The target is a Rieske (2Fe-2S) protein from Actinomycetota.

Target sequence: MSEGVSEAMEDWTPSGVAGADLVDGKPVRATIGAIDVFLCRLGDRLFALDNRCNHMGGPLHRGVVKGGPQPTVTCPVHGSIFWLADGRLIRGPASRPQPAYEIRVNGGMIEVRSSPRPT

Starting minibinder: NAAEAFREALADEFYELPRELIKRTDDPEYIRERHRIASEFLGADQRGDAEGMIRAYRELLELAQ

Predicted complex (target, then binder):
């Protein structure tokens, strides 16, 4: 019997994606346990969101990223738009912010952690 | 496995096509059709239904013409 429940994402958790493998402006999906995580790099900034759009589960990593000082992602299914920095909803049909994760590179590996901030 | 890899490759193709088409029209009827097709594709993918995904992809290709 597994002795523990998953401690997923309360501590820094490896994504399996090397920071060097992120192409600027081209998001990827990383599956971490039961969670799909959207990962994106823009210059020296890194962003992580829940990959499943909260409207109907659309795959955000297949959406359109717009760069700039306030970068966004647009879901490819129905066009909901979220800020990359914190998942704030800019335009529906989604009705809630997308969950955002803390993100860093450790030993070349991208790691993520659940944010304690409500959104 | 090979079935999952096939669906992932099909999804890559499907979602890349609307990215190209966004620049061509913002006609509300075209957008509505694109969203309907994308909903069908997403639902099929969530069910593991590769044939449903292929049908939606064909619809998207027809819409792109």
């Amino acid at each position: 019997m597994s002795e523990g429940v998953s401690e997923a994402m309360e501590d820094w958790t490896p994504s399996g994606v090397a920071g060097a493998d992120l192409v600027d402006g081209k998001p990827v999906r990383a599956t971490i346990g039961a969670i799909d995580v959207f990962l994106c790099r823009l210059g020296d900034r890194l962003f992580a969101l829940d990959n499943r759009c909260n409207h109907m589960g659309g795959p955000l990593h297949r959406g359109v990223v717009k760069g700039g000082p306030q970068p966004t992602v647009t879901c490819p299914v129905h066009g909901s738009i979220f800020w990359l920095a914190d998942g704030r909803l800019i335009r529906g049909p989604a009705s809630r912010p997308q969950p955002a994760y803390e993100i860093r590179v450790n030993g070349g590996m991208i790691e993520v952690r659940s944010s304690p901030r409500p959104t | 496995n090979a079935a999952e890899a096939f669906r992932e490759a099909l999804a890559d193709e499907f979602y890349e096509l609307p990215r190209e088409l966004i620049k061509r029209t913002d006609d509300p009827e075209y957008i509505r059709e694109r969203h309907r097709i994308a909903s069908e594709f997403l639902g099929a993918d969530q069910r593991g239904d590769a044939e449903g995904m292929i049908r939606a992809y064909r619809e998207l290709l027809e819409l792109a013409q």

All structures and outcomes here come from computation, so each verdict is a prediction and none is an assay result.

## Positions 18 and 54

What happens when the binder takes P18N in helix 1 and I54V in helix 3? Predicted affinity increases, and both mutations enter the parent sequence, the best design so far.

P18 has no steady contact with the target, whereas N18 just grazes the target's P76. Position 54 makes no lasting contact either way, and a few contacts from binder E8, Y15 and R19 disappear. The contacts hardly explain the gain. Removing a proline may steady helix 1, but the two effects cannot be separated.

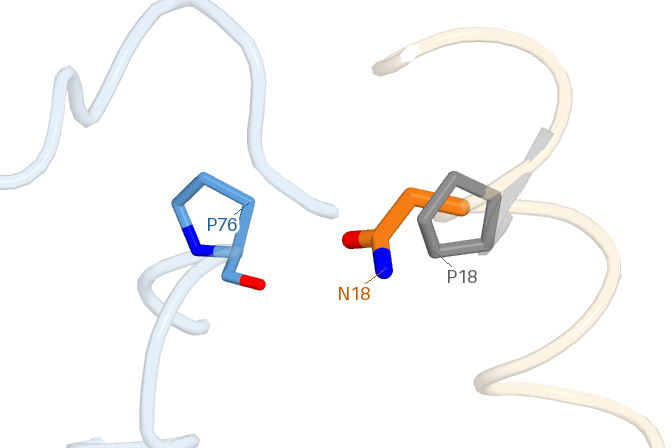
P18N beside target P76, with the old side chain in gray, the new one in orange and target residues in blue. Here and below, any dashes link polar atoms that lie close in one sampled model; some don't hold up in repeat predictions, and the text doesn't count them.

## Positions 38 and 46

How does helix 2 respond to A38P and Q46M? The design ranks worse, and the parent sequence stays.

Proline rests against target V77 as alanine did. Q46 only brushes target M56 and G57, while M46 packs against G57, and helix 1 even gains contacts. The cost may lie within the binder, since proline lacks the backbone NH that a helix needs, although Q46M could contribute.

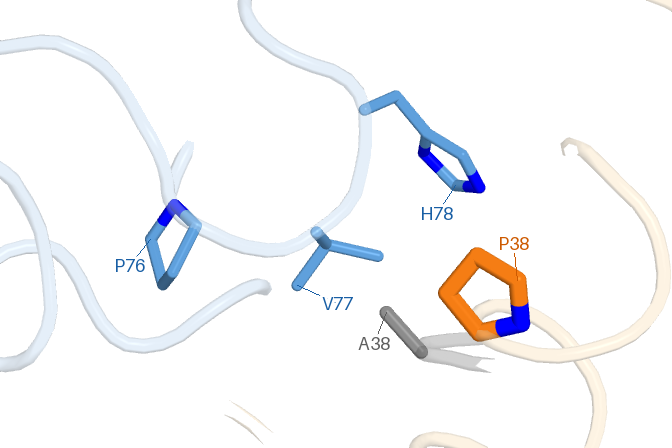
A38P near target P76, V77 and H78.

## Positions 38 and 39

What about A38E with S39N? This design ranks far worse and is dropped.

In the parent sequence, A38 lies against target V77 and S39 hydrogen bonds to target H78. The mutant cannot be placed on the target with confidence, so its contacts are unknown. Plausibly, larger polar side chains do not fit where two small ones approach this loop.

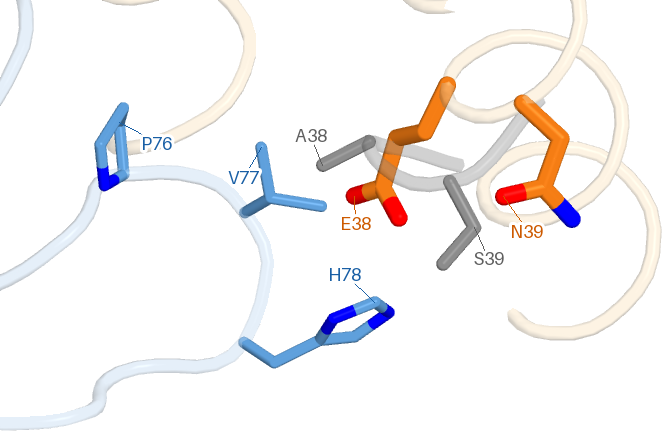
A38E and S39N with target P76, V77 and H78.

## Position 19

Can lysine stand in for arginine, as R19K in helix 1? Predicted affinity is lower, so R19 stays.

Both side chains hydrogen bond to the backbone of target R62 and lie against G63 and V64, and lysine also reaches P76. Nothing obvious is lost. Arginine's flat guanidinium group may simply suit this stretch of backbone better than lysine's compact amine.

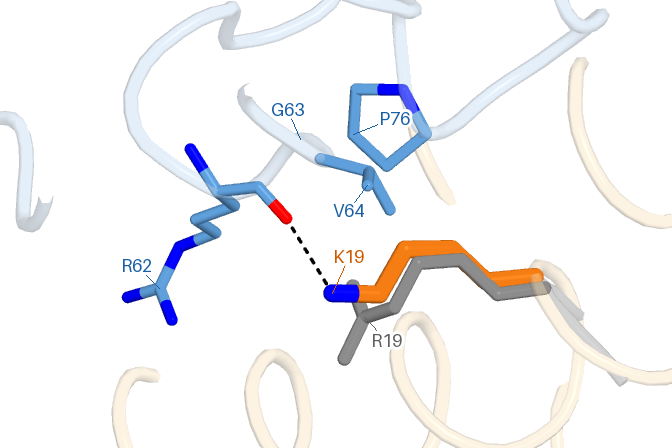
R19K near target R62, G63, V64 and P76, with the old binder laid onto the new pose.

## Position 12

What does D12M do to helix 1? It is predicted to diminish binding and is not kept.

D12 forms a salt bridge with target R62, which methionine only skims. New contacts from binder Y15, N18 and R19 do not make up the difference. The likely lesson is that a negative charge is valuable beside this arginine.

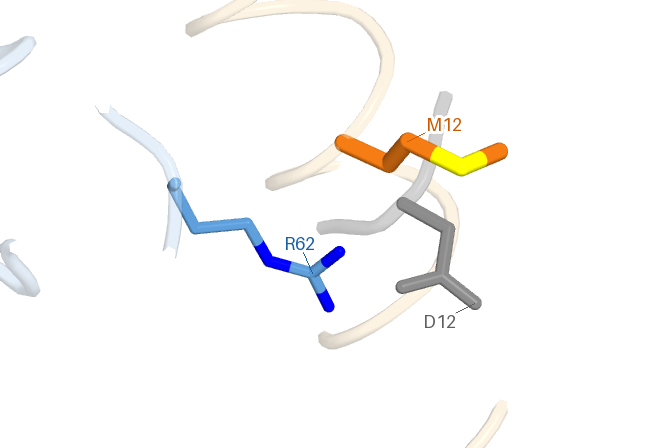
D12M beside target R62.

## Positions 11 and 39

How do A11P in helix 1 and S39R in helix 2 fare together? Predicted affinity decreases sharply, leaving the parent sequence unchanged.

Position 11 remains in faint contact with target R62, but nearby binder E8 loses its salt bridges to target R29 and R62, perhaps because proline distorts the helix. Meanwhile, R39 leans on target M56 and H78 without serine's hydrogen bond to H78. Either mutation could be responsible.

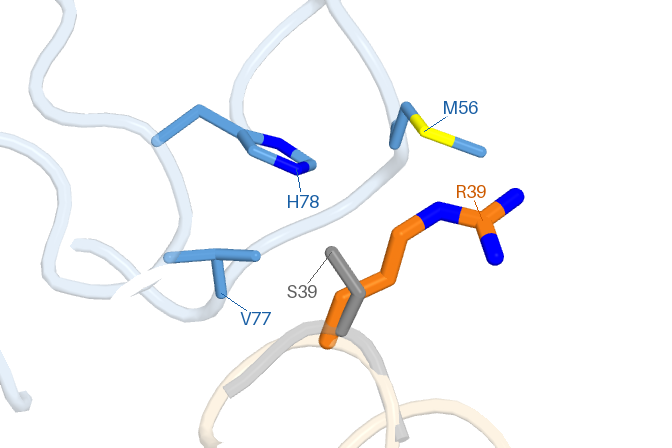
S39R among target M56, V77 and H78.

## Position 35

What follows from H35K in helix 2? It is predicted to boost binding, and K35 joins the parent sequence.

Lysine packs against target H78, just as histidine did. The new contact comes from next door, where binder R34 hydrogen bonds to the backbone of target P76. A flexible, positively charged side chain may let this turn of helix settle more comfortably against the loop.

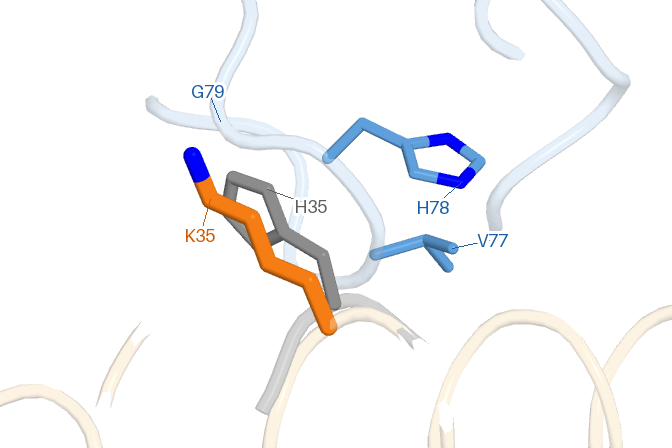
H35K near target V77, H78 and G79.

## Positions 19 and 34

Suppose two binder arginines change at once, through R19Y and R34K? The design ranks far worse, and both arginines are retained.

Y19 keeps contact with target V64 but gives up G63 and the hydrogen bond to the R62 backbone. K34 loses the bond to target P76 and finds no steady partner. Arginine's reach and multiple hydrogen bond donors probably matter, though the loss cannot be divided between the sites.

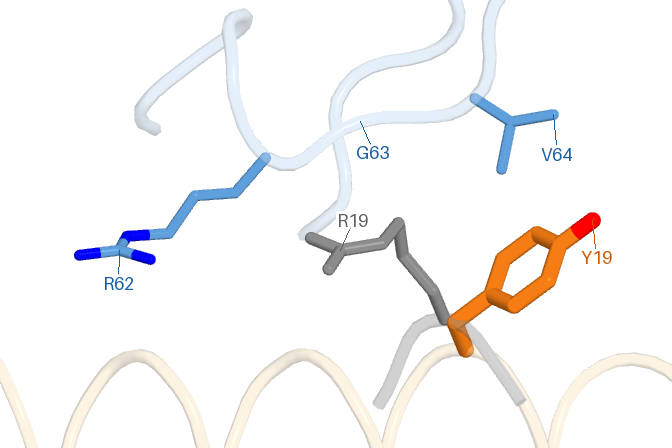
R19Y beside target R62, G63 and V64.

## Positions 19 and 42

What if R19K is paired with L42F in helix 2? Predicted affinity is about the same, and the parent sequence stands.

K19 touches target R62, G63 and V64, this time without the hydrogen bond. L42 covers target M56, G57, G58 and V77, while F42 trades M56 for P59. Binder K23 gains contact with V64, and Q46 loses its bond to the M56 backbone. Since R19K alone ranked worse, phenylalanine may compensate, but the parent sequence has also changed since then.

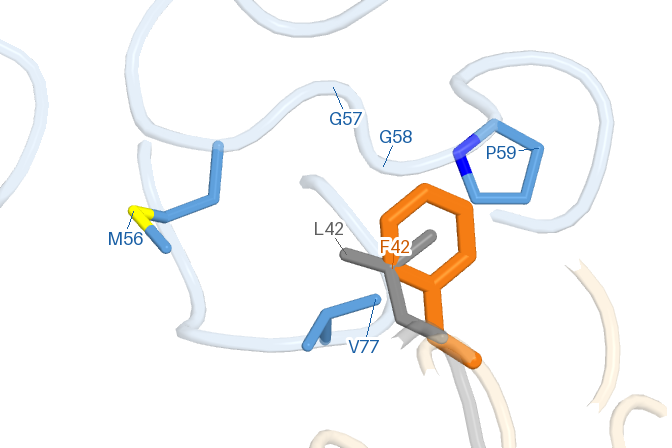
L42F against target M56, G57, G58, P59 and V77.

## Positions 12 and 19

Where do D12G and R19T leave helix 1? The pair is predicted to be very harmful and is discarded.

G12 cannot form the salt bridge with target R62. T19 touches target V64 and P76 but no longer bonds to the R62 backbone. Two holds on the same target residue thus vanish together, and glycine may also loosen the helix.

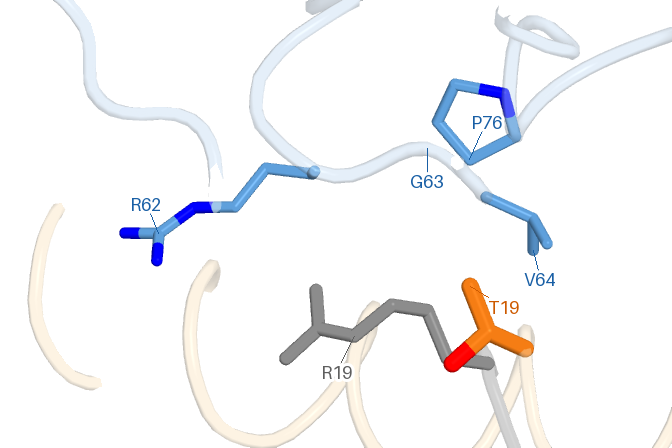
R19T near target R62, G63, V64 and P76.

## Positions 22 and 28

What comes of I22M in helix 1 with P28L in helix 2? Predicted affinity is higher, and both mutations are carried forward.

I22 touches only target V64, whereas the longer, unbranched methionine spreads across V64, T74 and P76. Neither residue at position 28 contacts the target steadily. Broader hydrophobic packing is an appealing explanation, but an effect of P28L on the binder's fold remains possible.

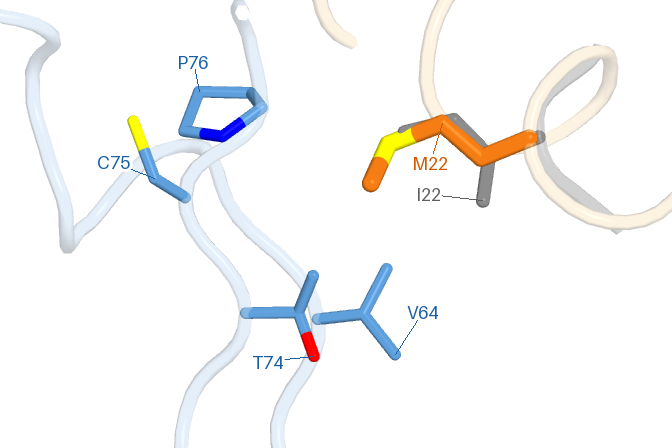
I22M beside target V64, T74, C75 and P76.

## Positions 23 and 35

How does the binder take K23G in helix 1 and K35Y in helix 2? Predicted affinity decreases steeply, so neither is adopted.

Position 23 has no steady target contact before or after. Y35 still packs against target H78 and adds a hydrogen bond to its backbone, but binder R34 loses one to the backbone of target V77. The ring may disturb its neighbor, or glycine may weaken helix 1.

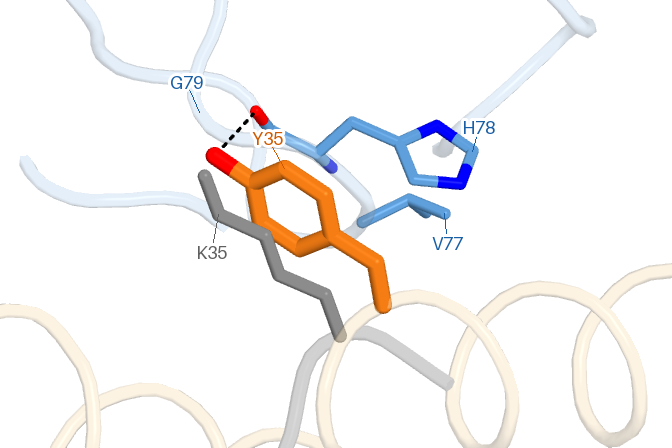
K35Y near target V77, H78 and G79.

## Positions 35 and 51

What about reversing a charge with K35D, alongside E51A in helix 3? The design ranks worse and is set aside.

Position 51 has no steady target contact in either form. D35 keeps the packing against target H78 and gains a backbone hydrogen bond there. However, binder R34 loses its bond to target P76, and binder M22 shifts from target V64 and T74 to H78. The acid may unsettle this region, though it is not tested alone.

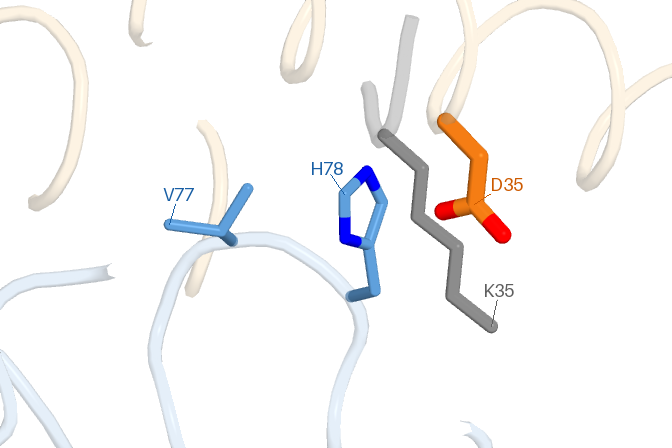
K35D beside target V77 and H78.

## Positions 15 and 19

How do the hydrophobic substitutions Y15I and R19M play out in helix 1? The design ranks far worse, so the parent sequence is kept.

Y15 spans target P59, R62 and P76, and isoleucine misses P59. M19 touches target V64 and P76, but its side chain cannot donate arginine's hydrogen bond. Binder E8 also loses its salt bridge to R62, and M22 leaves V64 and T74, suggesting that much of the helix sits less well.

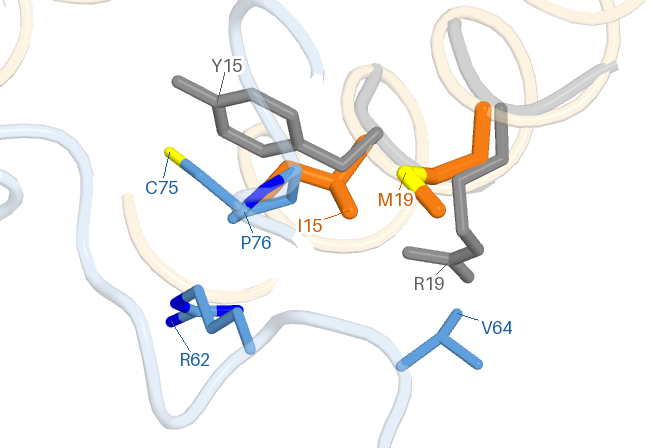
R19M and Y15I near target R62, V64, C75 and P76, with the old binder laid onto the new pose.

## Positions 12 and 15

What is the effect of D12E with Y15F? The pair is predicted to be harmless, but with no clear gain it is not adopted.

F15 covers target P59, R62 and P76 just as tyrosine does, so the ring seems to matter more than the hydroxyl. E12 only grazes R62, losing the salt bridge. Set beside D12M, this suggests that a nearby negative charge may suffice without close pairing.

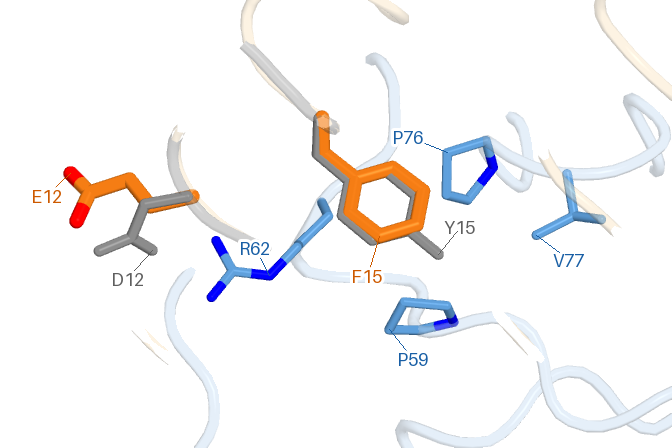
Y15F and D12E near target P59, R62, P76 and V77.

## Position 35 again

What does K35L do on its own? Predicted affinity is lower, and lysine remains.

Leucine also packs against target H78, and the only contact lost is between binder R19 and target G63, which explains little. Histidine, tyrosine, aspartate and leucine all touch H78 from this position, so lysine's advantage presumably comes from its charge or flexibility.

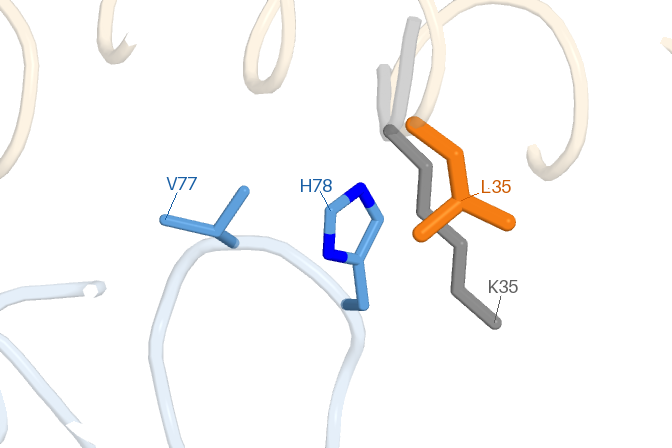
K35L beside target V77 and H78.

## Positions 8 and 19

What happens with E8K and R19F in helix 1? Together they are predicted to diminish binding greatly, and neither is kept.

E8 forms salt bridges with target R29 and R62, whereas K8 brings a like charge and makes no steady contact. F19 still lies against target G63 and V64 but cannot bond to the R62 backbone. Both losses probably count, and a new bond from binder K35 to the target H78 backbone does not offset them.

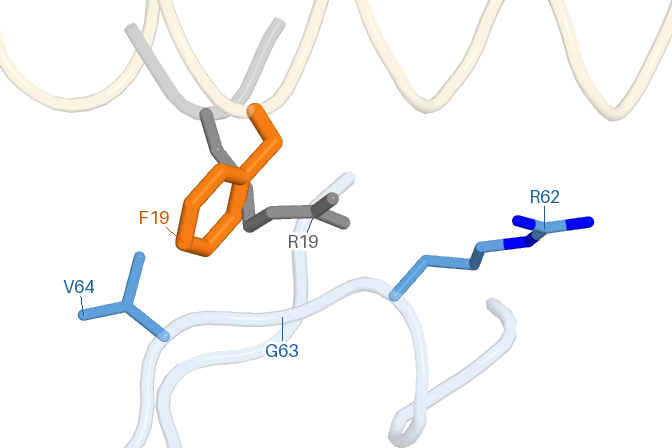
R19F beside target R62, G63 and V64.

## What the target asks of a binder

The best design carries P18N, I22M, P28L, H35K and I54V. It ranks far better than the start, and its interface is predicted with confidence.

Final sequence: NAAEAFREALADEFYELNRELMKRTDDLEYIRERKRIASEFLGADQRGDAEGMVRAYRELLELAQ

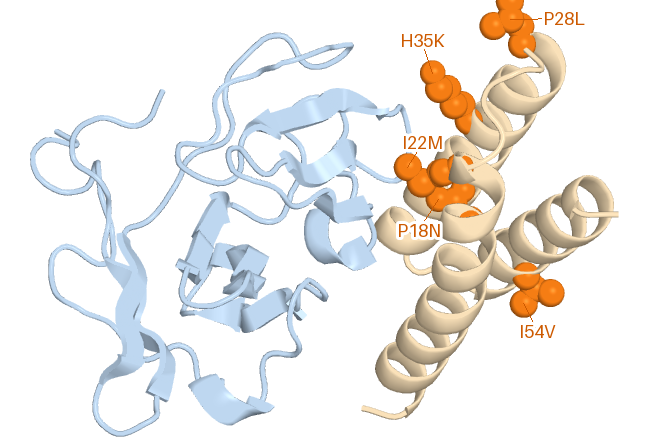
The final complex, with the target in pale blue, the binder in pale orange and side chains that differ from the start as orange spheres.

On binder helix 1, the predictions favor acidic residues at 8, facing target R29 and R62, and at 12, facing R62. They favor an aromatic ring at 15 over target P59, R62 and P76, and arginine at 19 to bond with the R62 backbone. The best design also has N18 bonding to the P76 backbone and M22 covering V64, T74 and P76.

On helix 2, they favor R34 against the backbone of target P76 and V77, lysine at 35 beside H78, and the small A38 and S39 against V77 and H78. Leucine, or possibly phenylalanine, suits position 42 over target G57, G58 and V77, while Q46 bonds to the M56 backbone.

The predictions argue against new prolines or glycines in these helices, larger residues at 38 and 39, loss of the negative charges near target R62, and replacement of R19 or K35. Many of these warnings rest on paired mutations, and the most direct evidence is for keeping D12, R19 and K35.